A protein surface that mixes leucines and aromatic rings with charged and polar groups poses a double problem: a binder must cover the greasy parts without stranding polar atoms away from water. The target here, an HTH luxR-type domain-containing protein from Dyadobacter, presents such a surface across its helices and loops.

Target sequence: MSENSLLTFLDNNNSWQDLAQLLRLTKREWEVVVLLSRGLGTSDIATIICVEPKSVDNYRCKIAGKLKLKGRNKLFFYCLYNRDMLEQIYRQLLSI

Starting minibinder, 90 residues: MNEEKEEEEVLKELLSIGLSIVIYILKLAFTSDESEELREFALAVFDALGEALEEYEEEGRKPTADDVVDKFANGLEKAYEEYKEKKEKQ

Every structure and binding outcome below comes from computation, not measurement. Each variant edits the working design, meaning the best binder so far.

## Variant 1: F30V+F46L

The binder's Phe30, on helix 1, rests against target Lys27, Trp30, Tyr90 and Leu93. Its Phe46, on helix 2, covers target Trp16, Leu19, Ala20 and Leu23. Replacing both is predicted to impair binding severely. No reliable pose emerges, perhaps because smaller side chains cannot fill the space the rings leave.

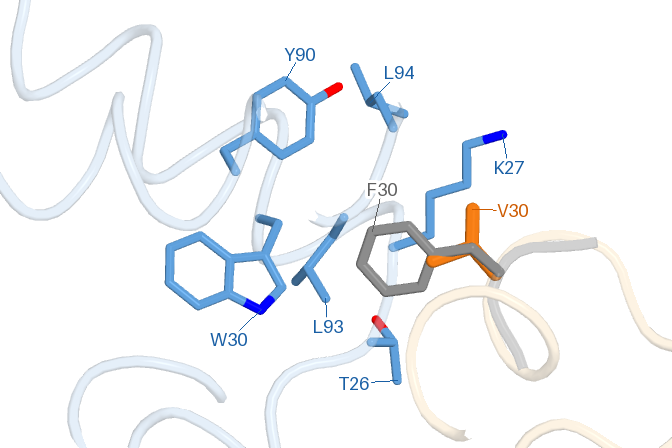
F30V overlaid on the earlier pose near target Trp30, Tyr90 and Leu93, with the old side chain gray, the new one orange and target residues blue. Dashes in these pictures mark polar contacts in a single prediction; the discussion ignores those that don't recur across predictions.

## Variant 2: S20Q+K27L

Binder Ser20 hydrogen-bonds to target Asn4, while binder Lys27 lies along target Gln92 and Leu93 and bonds to Ser95. The variant comes out far behind in the prediction. It has no trustworthy pose, so disruption of either polar contact is only a guess.

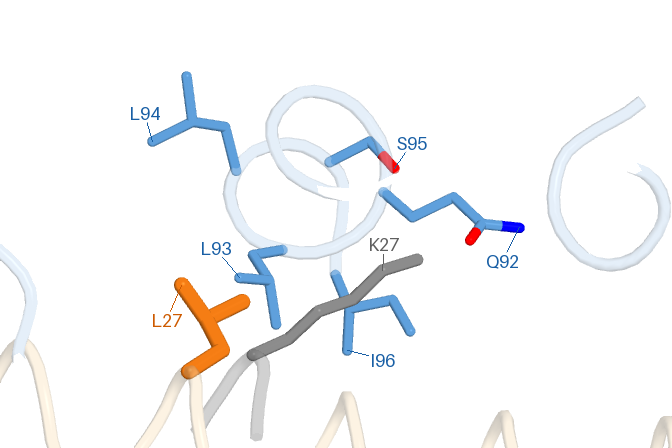
K27L beside target Gln92, Leu93 and Ser95.

## Variant 3: V22Y+F30I

Binder Val22 touches target Leu6, and binder Phe30 meets the patch around target Trp30. Predicted binding falls sharply, and the binder cannot be placed with confidence. Tyrosine may crowd its site, or branched isoleucine may substitute poorly for a flat ring.

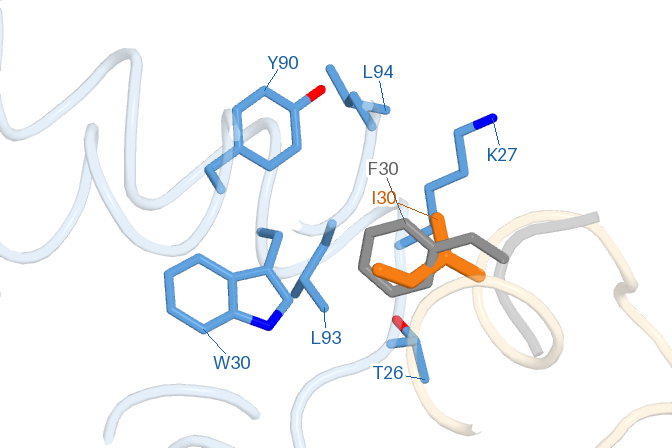
F30I overlaid on the earlier pose near target Trp30 and Tyr90.

## Variant 4: F30I+F46Y

These edits replace the binder rings facing target Trp30 and Trp16, respectively. The variant finishes far behind in the prediction, without a dependable pose. Its shared edit with the previous variant casts suspicion on F30I, though neither isolates it.

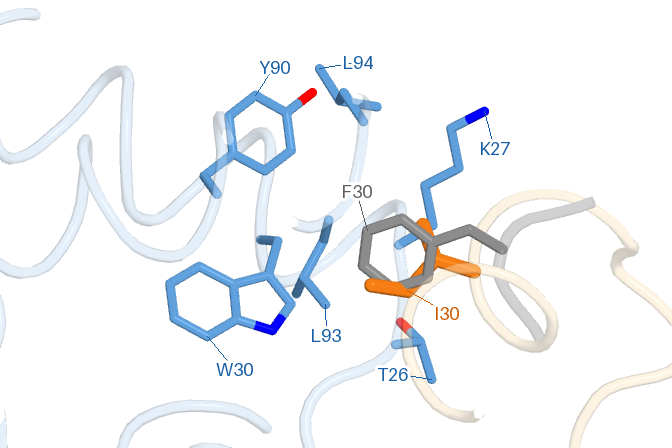
F30I overlaid on the earlier pose near target Lys27, Trp30 and Leu93.

## Variant 5: F30H+F46Y

The same phenylalanines, facing target Trp30 and Trp16, now both become more polar rings. This is predicted to impair binding. Binder Tyr46 keeps its neighbours and adds a hydrogen bond to the backbone of target Trp16, but binder His30 contacts only target Leu94. The packing lost at position 30 probably outweighs the new bond.

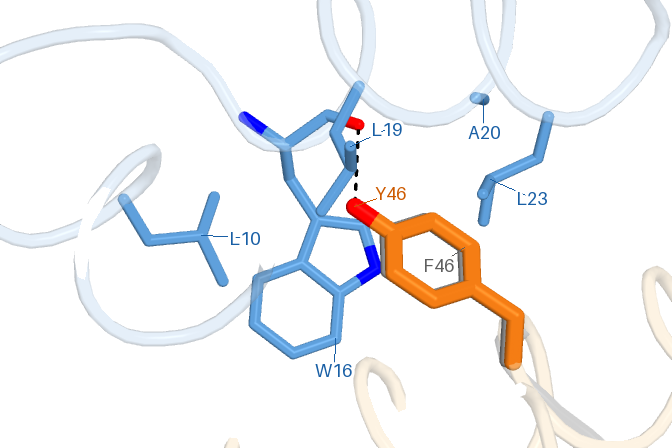
F46Y beside target Trp16, Leu19, Ala20 and Leu23.

## Variant 6: K27H+L49E

Binder Lys27 contacts target Gln92, Leu93 and Ser95, and binder Leu49 leans on target Trp16. Predicted binding is essentially unchanged. The histidine bonds to the backbone of target Leu93 and Leu94 and touches Ile96, while the glutamate still reaches Trp16. Elsewhere, binder Lys12 gains a salt bridge to target Asp11. Gains and losses seem to balance, and the edits are not kept.

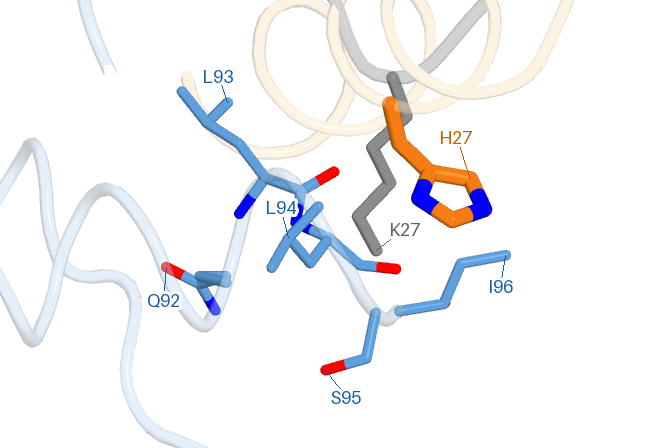
K27H beside target Leu93, Leu94 and Ile96.

## Variant 7: F30Y+L49N

Binder Phe30, against target Trp30 and Tyr90, gains a hydroxyl, and binder Leu49, against target Trp16, becomes an amide. The pair is predicted to impair binding greatly. The tyrosine bonds to the backbone of target Leu25 but leaves both aromatic partners, and the asparagine only grazes Trp16. A hydrogen bond again seems poor payment for lost packing.

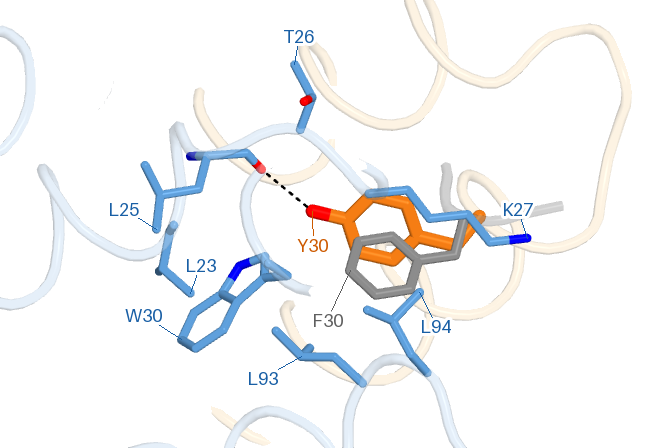
F30Y beside target Leu25, Lys27 and Trp30.

## Variant 8: L19Y+R39N

Binder Leu19 nestles against target Leu6 and Leu7, and binder Arg39 rests on target Thr26. The prediction puts this variant far behind and yields no convincing complex. Tyrosine may be too bulky for the leucine cluster, although shortening the arginine could also matter.

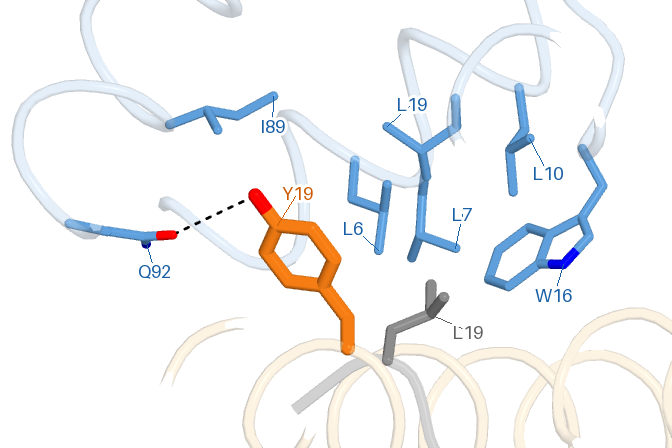
L19Y beside target Leu6, Leu7 and Leu10.

## Variant 9: S16W+L19M

Binder Ser16 just brushes target Asn4, while binder Leu19 engages target Leu6 and Leu7. Modelled binding is much weaker, and the pose is uncertain. The large tryptophan may not fit, or flexible methionine may pack less well than leucine.

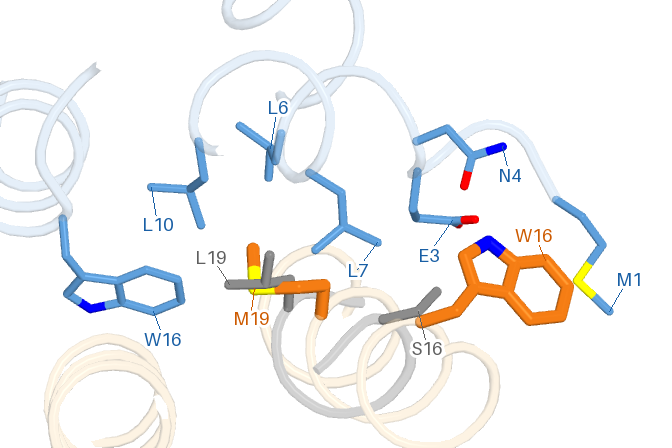
S16W+L19M beside target Asn4, Leu6 and Leu7.

## Variant 10: K12R+T31R

Neither Lys12 nor Thr31 of the binder has a consistent target contact. Changing both to arginine is predicted to improve binding, and this becomes the working design. Binder Arg12 lies on target Leu7 and forms a salt bridge with Asp11, whereas binder Arg31 hardly reaches target Ile96. The contacts suggest a gain from pairing charges at the rim, but the two edits are not tested separately.

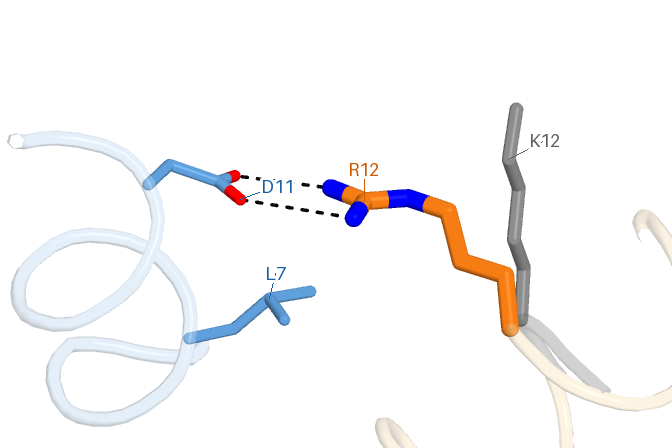
K12R beside target Leu7 and Asp11.

## Variant 11: S16L+I23D

Binder Ser16 skims target Asn4 and Leu7, and binder Ile23 contacts target Leu6 and Gln92. The variant comes out behind in the prediction. The new leucine adds little, while the aspartate bonds to Gln92 but leaves Leu6, and binder Ser20 loses its bond to Asn4. A charge probably sits poorly on this partly nonpolar patch.

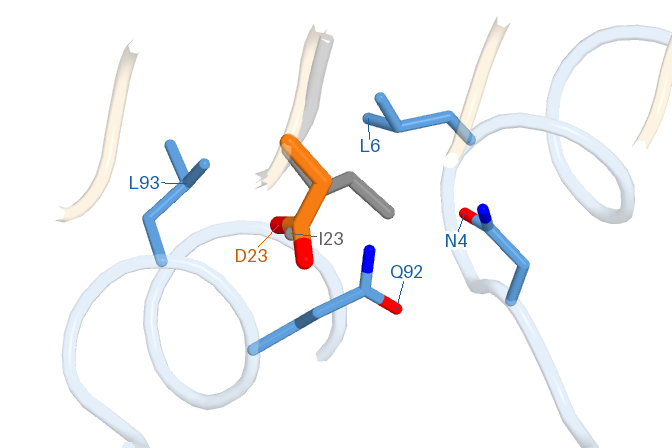
I23D beside target Leu6 and Gln92.

## Variant 12: K27L+L43F

Binder Lys27 bonds to target Ser95, and binder Leu43 lies against target Leu23 and Arg24. The prediction is about level, so the working design stands. The new leucine makes only glancing contact, and the phenylalanine keeps Arg24. Binder Phe30 trades target Trp30 and Tyr90 for Leu94, and the contacts do not clearly explain why these losses are tolerated. The result hints that S20Q was the larger problem in variant 2.

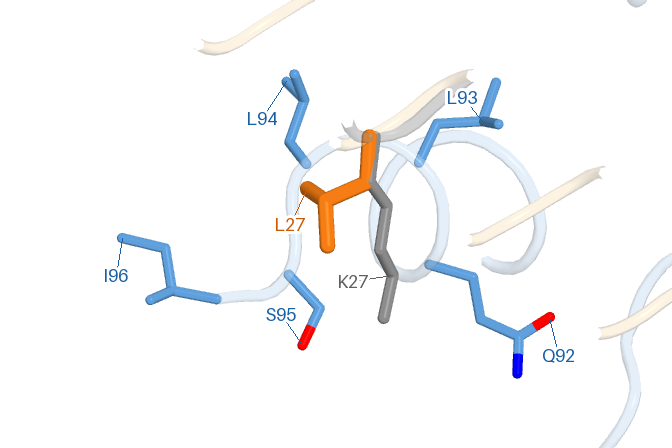
K27L beside target Leu93 and Ser95.

## Variant 13: S16E+S20N

Binder Ser16 lightly touches target Asn4 and Leu7, and binder Ser20 hydrogen-bonds to that same asparagine. The variant comes out ahead in the prediction, and both edits join the working design. Binder Glu16 now lies against target Leu7, while binder Asn20 preserves the bond. Added reach without sacrificing a polar contact may explain the pair's advantage.

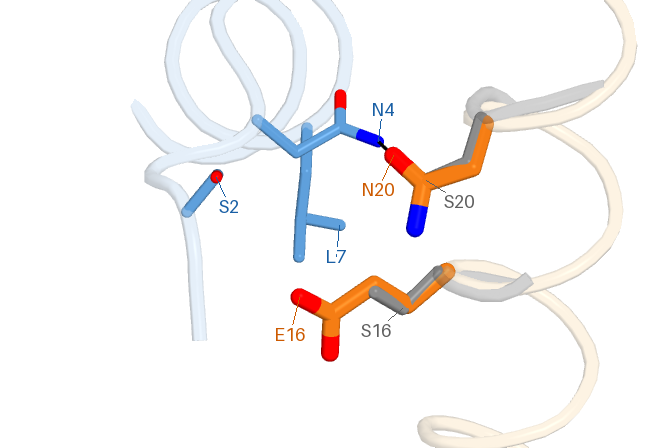
S16E+S20N beside target Ser2, Asn4 and Leu7.

## Variant 14: I23A+G50A

Binder Ile23 spans target Leu6 and Gln92, while binder Gly50 scarcely meets target Trp16. The two alanines are predicted to impair binding heavily. Binder Ala50 gains contact with Trp16, but Ala23 loses target Leu6, and binder Phe30 parts from target Trp30 and Tyr90. Removing bulk on one helix and adding it on the other may tilt the binder.

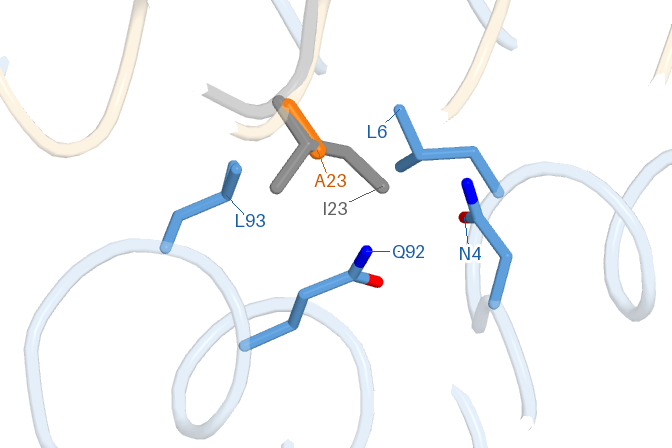
I23A beside target Leu6 and Gln92.

## Variant 15: R39Q+G50A

In the working design, Arg39 lies along target Arg24 and Thr26, and Gly50 borders target Trp16. This variant falls behind in the prediction. The glutamine bonds to the target backbone from Leu23 to Leu25, and the alanine meets Trp16, yet binder Lys27 loses target Gln92 and Ser95. Gains on helix 2 may come at the expense of helix 1.

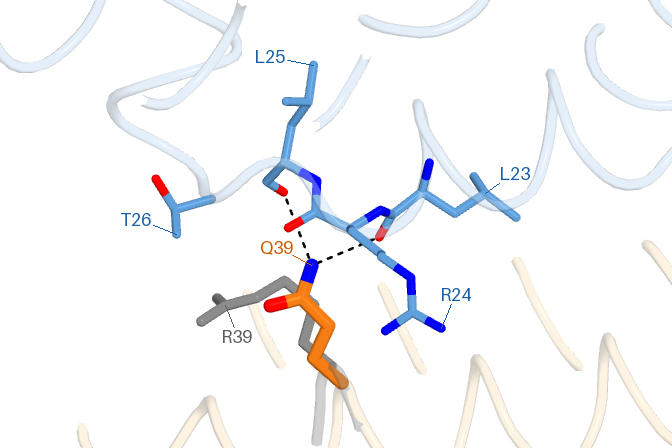
R39Q beside target Leu23, Arg24, Leu25 and Thr26.

## Variant 16: L19S+I23K

Binder Leu19 and Ile23 share target Leu6 and also touch Leu7 and Gln92, respectively. Computed binding drops steeply, with no credible pose. A small polar group and a charged one probably cannot replace the hydrophobic cover over these target leucines.

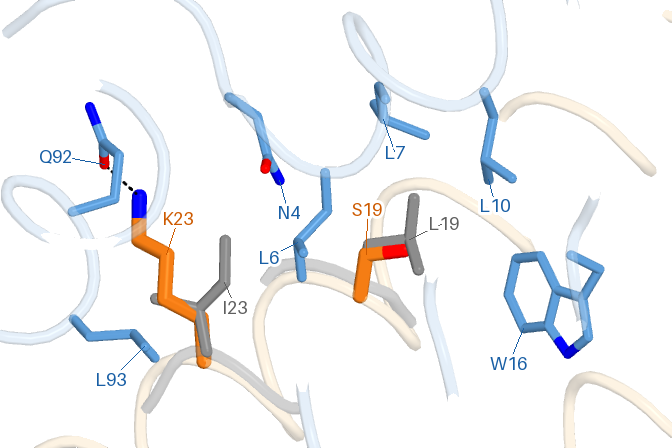
L19S+I23K beside target Leu6, Leu7 and Gln92.

## Variant 17: G50A+L53V

Binder Gly50 grazes target Trp16, and binder Leu53 has no regular target partner. The edits are predicted to impair binding. The alanine presses on Trp16 and the valine just reaches it, but binder Leu15 loses target Leu7 and Trp16. All three variants containing G50A trail, suggesting that even a methyl group shifts the fit, though it is never tested alone.

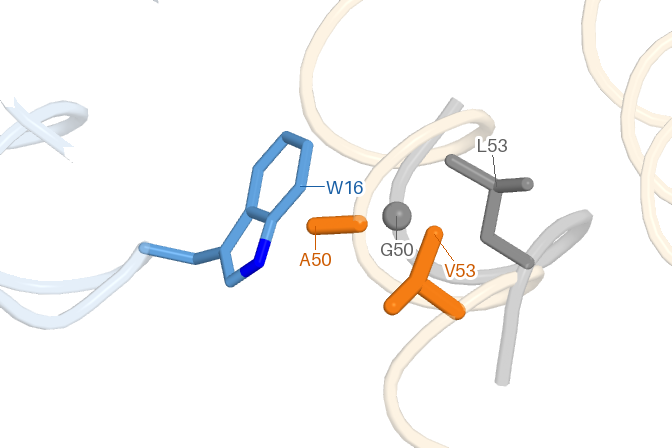
G50A+L53V beside target Trp16.

## Variant 18: V22I+F30D

Binder Val22 now only skirts target Leu6 and Leu23, while binder Phe30 still meets target Lys27, Trp30, Tyr90 and Leu93. The variant lands far behind in the prediction. The isoleucine finds no lasting contact, and the aspartate makes only faint ones. A short carboxylate seems ill suited to this largely hydrophobic patch, despite the nearby lysine.

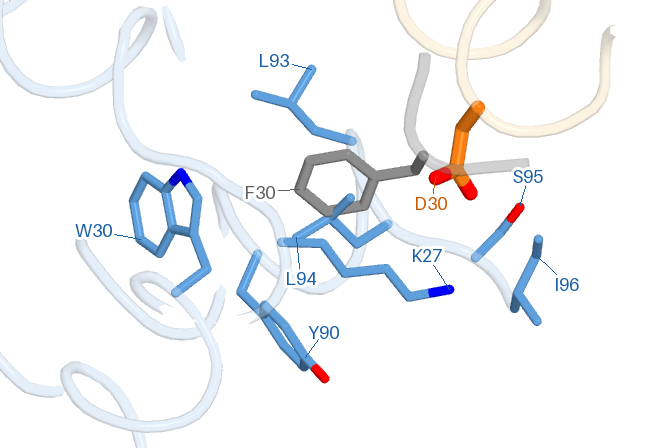
F30D beside target Lys27, Trp30, Tyr90 and Leu93.

## Variant 19: E16H+K27R

Binder Glu16 rests on target Leu7, and binder Lys27 engages target Gln92, Leu93 and Ser95. The variant comes out behind in the prediction. The arginine keeps the packing and bonds to the backbone of Gln92 and Ser95, but the histidine moves to target Asn4, and binder Phe30 loses target Tyr90. The lost Leu7 and Tyr90 contacts may outweigh the backbone bonds.

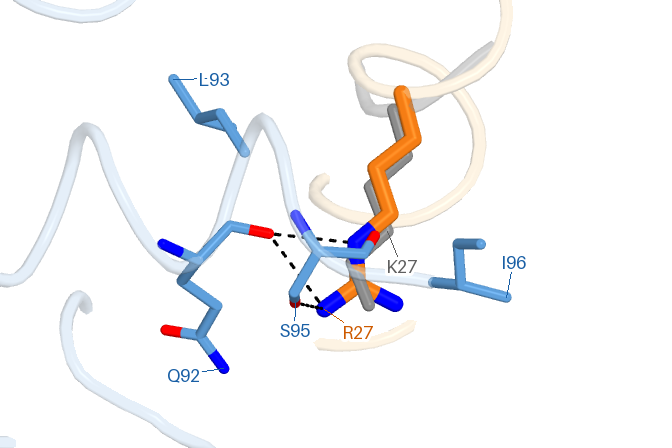
K27R beside target Gln92, Leu93 and Ser95.

## The resulting design

The best design is variant 13, carrying K12R+S16E+S20N+T31R. It is predicted to bind far better than the start, with a confidently modelled interface.

Final sequence: MNEEKEEEEVLRELLEIGLNIVIYILKLAFRSDESEELREFALAVFDALGEALEEYEEEGRKPTADDVVDKFANGLEKAYEEYKEKKEKQ

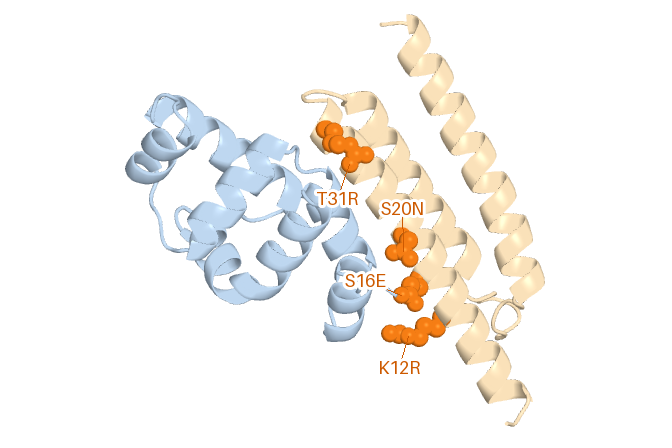
The final complex, with the target pale blue, the binder pale orange and side chains that differ from the start as orange spheres.

The predictions favor an intact hydrophobic face across both binder helices. Binder Phe30 covers the patch around target Trp30, Tyr90 and Leu93, and every variant replacing it falls behind, even with another ring. The binder's aliphatic Leu15, Leu19 and Ile23 cover target Leu6 and Leu7, while its Leu26, Leu43, Phe46 and Leu49 span target Trp16 and Leu23.

At the rim, they favor polar binder side chains with suitable reach: arginine at 12 for target Asp11, glutamate at 16 along target Leu7, and a compact hydrogen-bonding group at 20 for target Asn4. Binder position 27 appears more tolerant.

They disfavor shrinking or charging the binder's hydrophobic face, trading its packing for hydrogen bonds, and probably adding bulk at its Gly50. Because all edits come in pairs, each single-position preference remains an inference.